A nanobody against a PqqD family protein

The target is a PqqD family protein from Lactobacillales, or possibly one domain of it. The site combines a stretch of beta strand with neighboring helices and loops.

Target sequence: MFELLLDTEFLTFSDQAVLVKEGYIFEINETGEEIIRMIIKGNDIDDIKLYLFEKFNVVDKHELDNDVDNFVEFLLKNELARRVL

Starting nanobody sequence: EVQLVESGGGLVQPGGSLRLSCVGSGRIDGIDSMGWYRQAPGQEPEFLARIDEDGDIDYADSVKGRFTISRDLAKSTVYLQMDYLKPEDTAVYYCNADFSKYMISAWGQGTQVTVSS

Predicted starting complex, target first:
């Protein structure tokens, strides 16, 4: 499971979602926004992948799973999120 | 910790020139394009120019012929040469890097450009 770090802020405007860390702005797309919202609600990565598979009527589940893994990897490596129990 | 830092902004008279720089640091692998935007008070952000990893360039019509984007192939640096500046070019100028693999783009904190007598 994952959580946003305390100093990572999630903001939304009209059609745009962002993460803010130490004054730096990271713009995320609609899929990334859904992942962030599910992380905040306490869902694990398997729940996130299943939800997105259904929501976006995805044809290639392997590609979706890889995209989710890559997004979470970016969050961890840039200290936007951390692993939790 | 991706960080983009803009520099080169300042006060310039109409008709003058400025060169903006944007230096990327931290985890910058996976950038597939970099570009420039600006925002004046009370306005929506405006796209100006973008250069991708293949060297393909796109300009907004409003700045075509006056602004030139370029990059330093040896560094994670992109430049915006701004010529024939007008008072209407007054804004905060932002650098942006797109990480399509990660569904994220990163923004710099901006540099002020003021074109005034």
């Amino acid at each position: 499971m994952f959580e946003l770090l305390l100093d990572t802020e999630f903001l939304t405007f009209s059609d745009q979602a962002v993460l803010v860390k130490e004054g730096y702005i990271f713009e995320i797309n609609e899929t990334g926004e859904e992942i962030i919202r599910m992380i905040i609600k306490g869902n694990d990565i398997d729940d996130i992948k299943l939800y997105l598979f259904e929501k976006f009527n995805v044809v290639d589940k392997h590609e979706l799973d890889n995209d989710v893994d890559n997004f979470v990897e970016f969050l961890l490596k840039n200290e936007l999120a951390r692993r939790v129990l | 910790e991706v960080q983009l830092v803009e520099s080169g902004g300042g006060l310039v008279q109409p008709g003058g020139s400025l060169r903006l720089s944007c230096v990327g640091s931290g985890r910058i692998d996976g950038i597939d394009s970099m570009g420039w935007y600006r925002q004046a008070p009370g306005q929506e952000p405006e796209f100006l120019a973008r250069i991708d990893e293949d060297g393909d360039i796109d300009y907004a019509d409003s700045v075509k012929g006056r602004f030139t984007i370029s990059r330093d192939l040896a560094k994670s640096t992109v430049y915006l040469q701004m010529d024939y500046l007008k008072p209407e070019d007054t804004a905060v100028y932002y650098c942006n890097a797109d990480f399509s693999k990660y569904m994220i783009s990163a923004w710099g904190q901006g540099t002020q450009v003021t074109v005034s007598s």

Residues are numbered sequentially along each chain, without an antibody numbering scheme. All structures here, and all gains, losses and ties, are computed rather than measured.

At the start, the binder's third hypervariable loop, CDR3, lies across target residues F26, F71 and F74, while binder S105 and W107 form backbone hydrogen bonds with target E27 and I25. CDR1 and the binder's N-terminus sit near target K77 and N78. Each variant makes one swap in the template, meaning the best design so far.

The first variant changes Y to D at position 102 in CDR3, and predicted affinity decreases sharply. The tyrosine rests against target N70 and F74, whereas the variant has no reliable binding pose. A short, charged side chain is probably a poor cover for the phenylalanine ring.

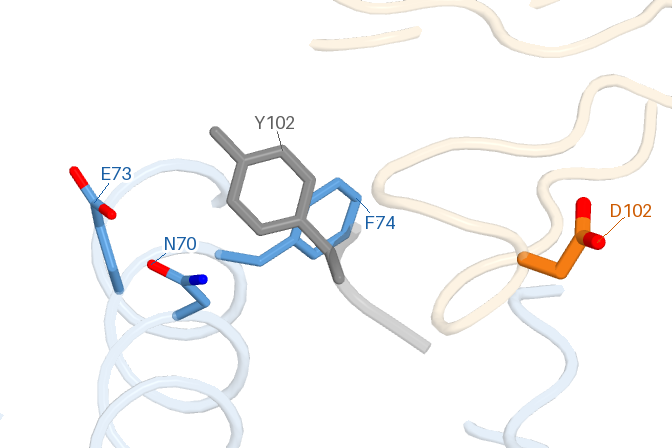
Y (gray) to D (orange) at position 102, with the variant laid onto the template's pose beside target N70, E73 and F74 (blue). Each close-up shows one of several predicted models, with close polar atoms joined by dashes; some don't hold up in repeat predictions, and the text doesn't count them.

Swapping I to L at position 104, also in CDR3, is computed to be strongly unfavorable. Isoleucine sits among target F26, I28, F71 and F74, and with leucine the binder cannot be placed with confidence. The two are equal in size, so the position of the branch may matter.

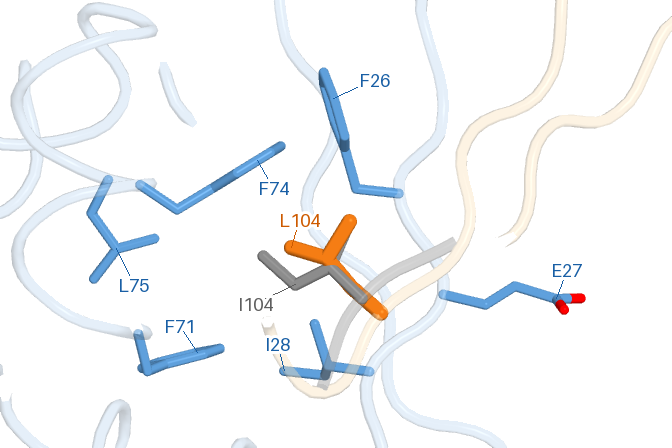
I to L at position 104, with target F26, I28, F71 and F74.

For F to N at position 99 in CDR3, the predicted effect is strongly negative. The original ring lies against target F74, but no dependable pose emerges with asparagine. A small amide presumably cannot replace this aromatic contact.

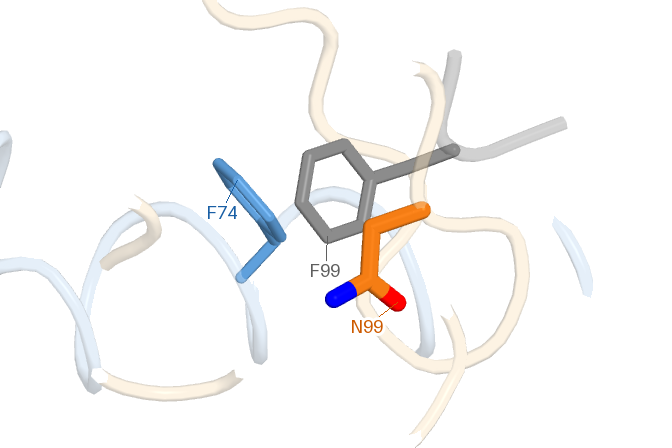
F to N at position 99, laid onto the template's pose beside target F74.

With Y to L at position 102, predicted affinity decreases greatly. The tyrosine's contacts with target N70 and F74 give way to an uncertain binding mode, suggesting that hydrophobicity alone is insufficient here.

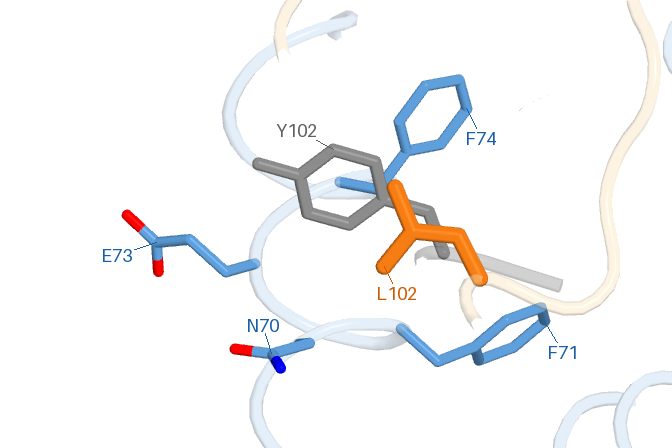
Y to L at position 102, near target N70, F71, E73 and F74.

Changing I to V at position 104 is computed to be strongly favorable. Valine keeps the contacts with target F26, F71 and F74 and gives up the one with I28. It branches at the beta carbon as isoleucine does but is one carbon smaller, which may let it fit the aromatic cluster with less crowding. This variant becomes the template.

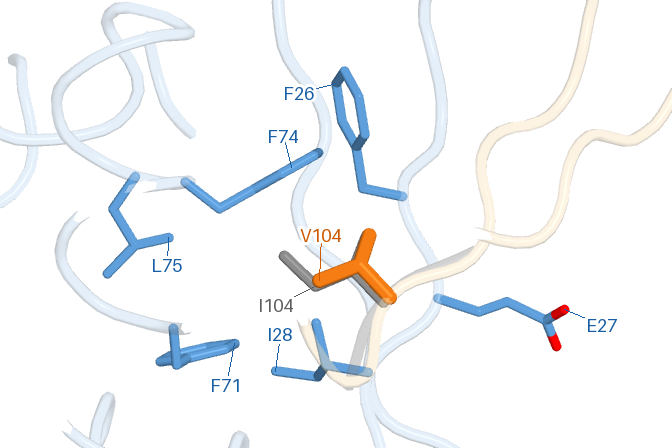
I to V at position 104, among target F26, I28, F71 and F74.

When the swap is S to R at position 105 in CDR3, predicted affinity increases. The backbone hydrogen bond to target E27 persists, while serine's additional hydrogen bond is replaced by arginine lying against that glutamate. The larger contact surface and opposite charge may both help, although no salt bridge is seen. R105 joins V104 in the template.

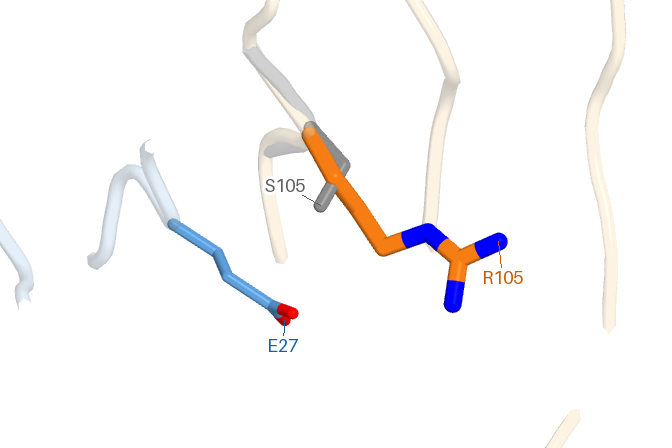
S to R at position 105, beside target E27.

In CDR1, D to Y at position 29 has a strongly negative predicted effect. The aspartate has no consistent target contact, while tyrosine reaches target K77. Other contacts shift: binder Y102 gains a hydrogen bond to target E73, but binder V2 trades its backbone hydrogen bond to target N78 for simple packing, and binder E1 moves from N78 to target E22. Accommodating the ring may cost more than its contact returns.

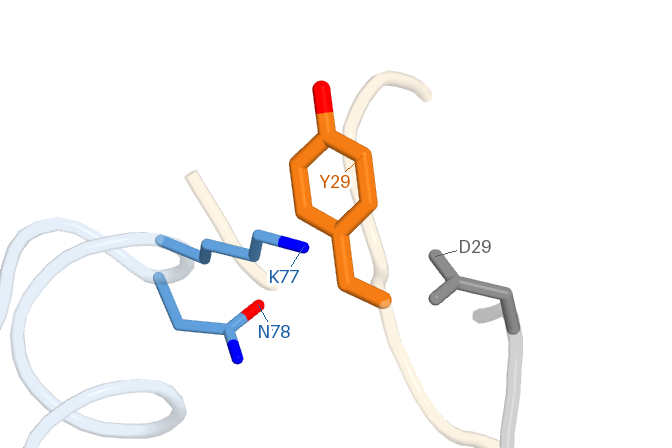
D to Y at position 29, with target K77 and N78.

The swap of Y to L at position 102, now made alongside V104 and R105, is again computed to be highly unfavorable. Leucine loses target N70 and F74 and only grazes target N29. Binder K101 also leaves N70, forming salt bridges with target E63 and D67. The loop appears to shift, and the new charge pairs seem unable to compensate.

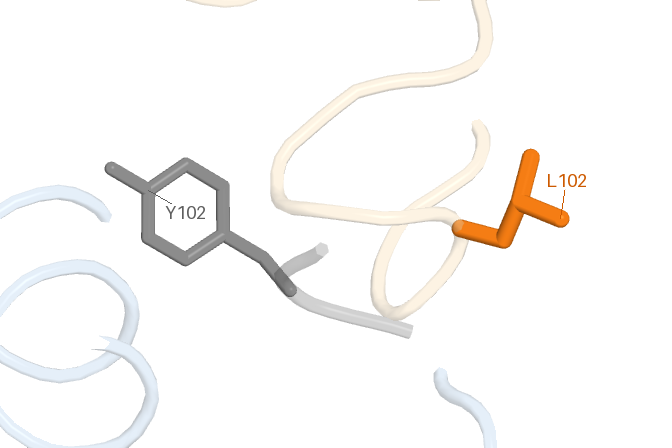
Y to L at position 102, with the template laid onto the variant's pose and no target residue close enough to draw.

With D to F at position 29, predicted affinity decreases steeply. Where aspartate has no lasting contact, phenylalanine merely brushes target F74, K77 and N78, and binder E1 loses its packing against N78. Both aromatic swaps here disturb the N-terminal contacts, which may contribute to their cost.

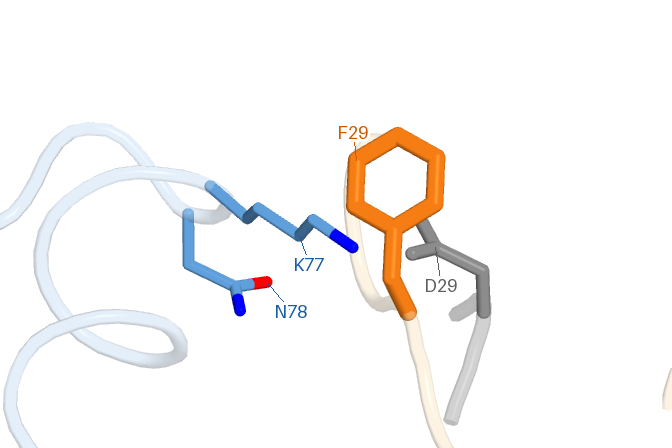
D to F at position 29, with the template laid onto the variant's pose near target K77 and N78.

The predicted effect of V to T at position 104 is strongly negative. Threonine touches target F26, I28 and F74 but loses F71. Binder M103 gains a backbone hydrogen bond with target N29 and contact with I35, apparently without making up the difference. Since threonine resembles valine in shape, the likely cost is placing a hydroxyl in nonpolar surroundings.

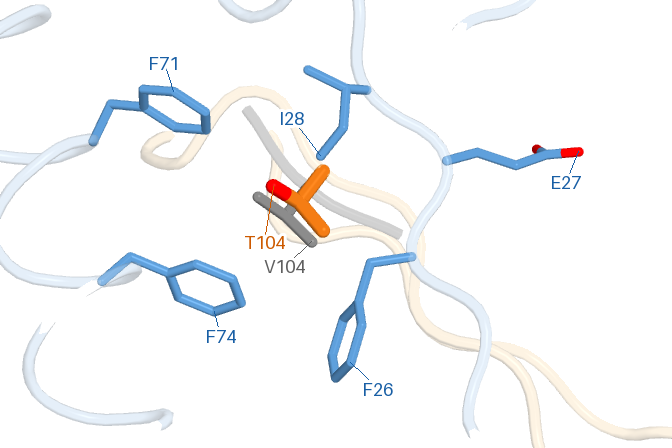
V to T at position 104, among target F26, I28, F71 and F74.

Changing M to I at position 103 in CDR3 is computed to be very unfavorable. Methionine reaches target N29, T31, D67 and F71, whereas the isoleucine variant yields no trustworthy pose. This space may need a long, flexible, unbranched chain.

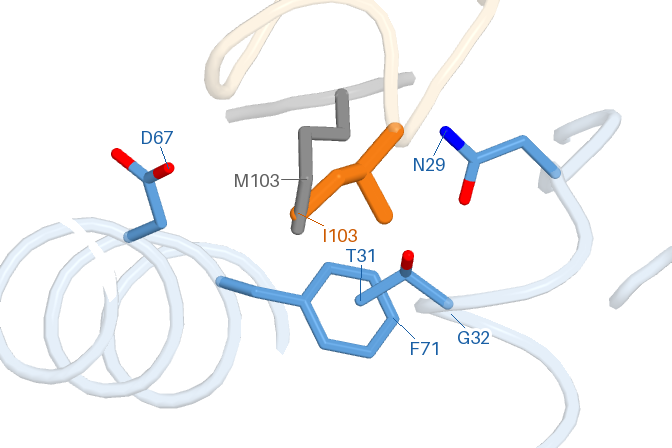
M to I at position 103, with target N29, T31, D67 and F71.

For V to K at position 104, predicted affinity decreases sharply. Valine nestles against target F26, F71 and F74, but lysine leaves the binder without a convincing placement. Its length and charge probably both conflict with this pocket.

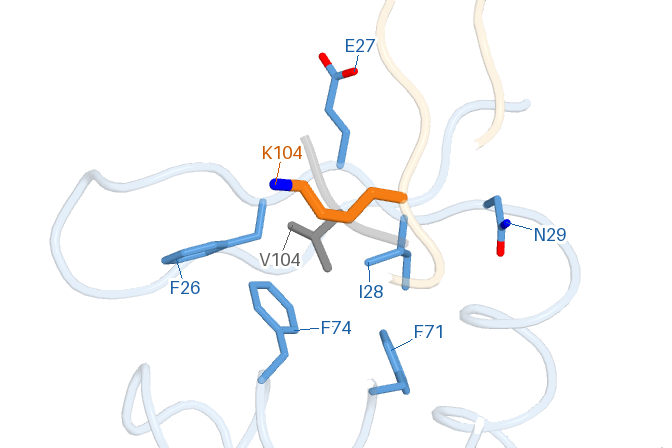
V to K at position 104, near target F26, I28, F71 and F74.

Swapping R to N at position 27 in CDR1 has a positive predicted effect. Arginine touches target N78 but puts its positive charge near target K77. Asparagine instead forms a hydrogen bond to the K77 backbone, so the gain plausibly reflects both this bond and reduced repulsion. N27 is carried forward.

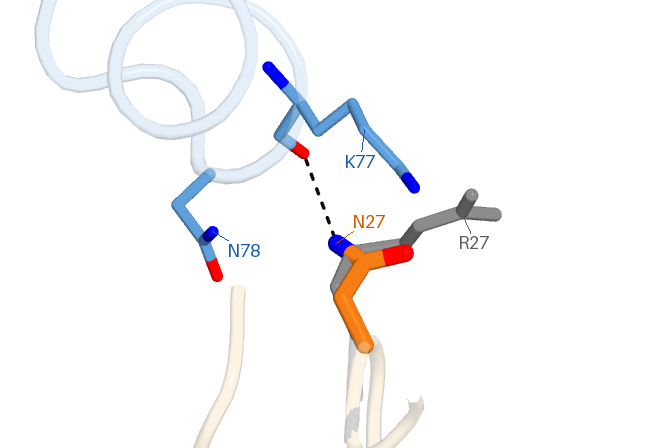
R to N at position 27, beside target K77 and N78.

With Y to N at position 102, predicted affinity is essentially unchanged. Asparagine preserves the contacts with target N70 and F74 and adds a hydrogen bond to the N70 backbone. An aromatic ring therefore seems dispensable if a neutral residue can hold the same place. The template keeps Y102.

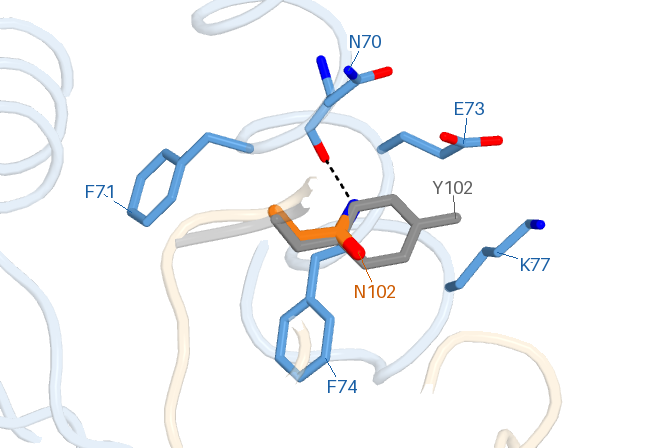
Y to N at position 102, with target N70, E73 and F74.

Changing Y to R at position 102 is computed to be strongly unfavorable. Arginine abandons target N70 and F74 for a glancing contact with target N29. As with leucine, binder K101 turns toward target E63 and D67. Binder M103 and R105 also lose their packing on target D67 and E27, respectively, suggesting a disturbance along the loop.

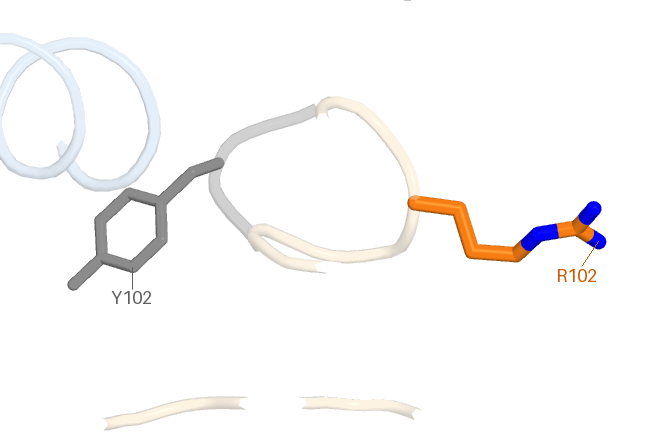
Y to R at position 102, with the template laid onto the variant's pose and no target residue near enough to show.

For K to P at position 101 in CDR3, the predicted effect is large and negative. Lysine rests on target N70, which proline scarcely reaches. That change hardly explains so large a loss, and proline's restricted backbone may distort the loop.

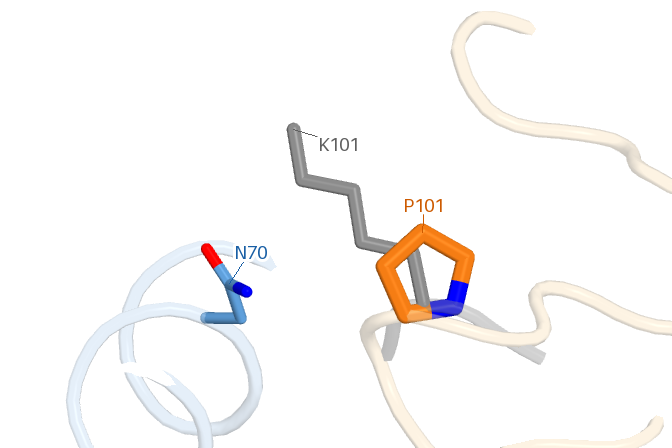
K to P at position 101, beside target N70.

With F to Y at position 99, predicted affinity decreases. Both rings contact target F74, while binder V2 gains contact with F74 and binder E1 loses target K21. These contacts do not clearly explain the result, though the added hydroxyl may be poorly accommodated.

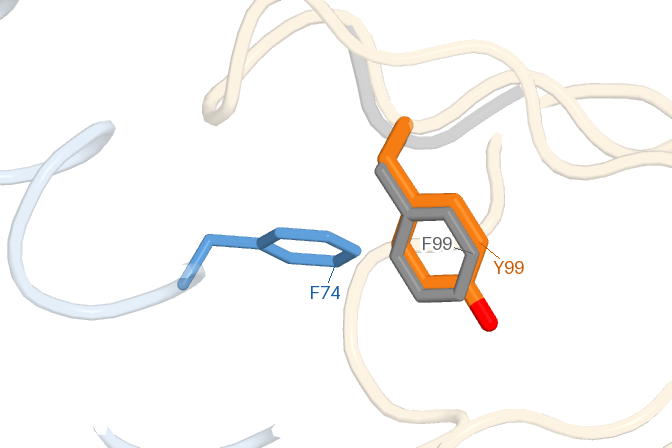
F to Y at position 99, beside target F74.

The best design combines I to V at position 104, S to R at position 105 and R to N at position 27. Its predicted affinity is much higher than that of the starting nanobody, and its interface is modelled with confidence.

Final nanobody sequence: EVQLVESGGGLVQPGGSLRLSCVGSGNIDGIDSMGWYRQAPGQEPEFLARIDEDGDIDYADSVKGRFTISRDLAKSTVYLQMDYLKPEDTAVYYCNADFSKYMVRAWGQGTQVTVSS

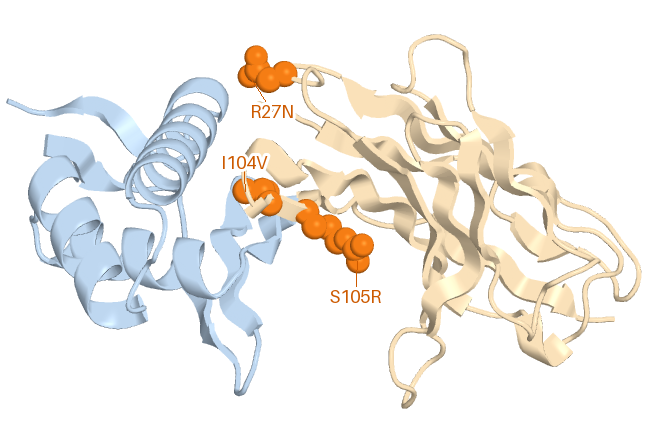
The final complex, with the target in pale blue, the binder in pale orange and the side chains that differ from the start as orange spheres.

Against this target, the predictions favor a CDR3 fitted closely to the aromatic patch of F26, F71 and F74. Binder position 104 does best with small, nonpolar, beta-branched valine, position 103 with flexible methionine, and position 99 with phenylalanine. Position 102 needs to stay against target N70 and F74, as neutral tyrosine and asparagine both do. Around this core, the models favor backbone pairing through binder positions 105 and 107, arginine at 105 beside target E27, and a neutral hydrogen-bonding residue at 27 beside target K77.

The predictions argue against leucine, threonine or lysine at binder position 104, isoleucine at 103, charge or leucine at 102, proline at 101, added polarity at 99 and aromatic rings at 29. They favor keeping the core packing intact over gaining new contacts at its expense.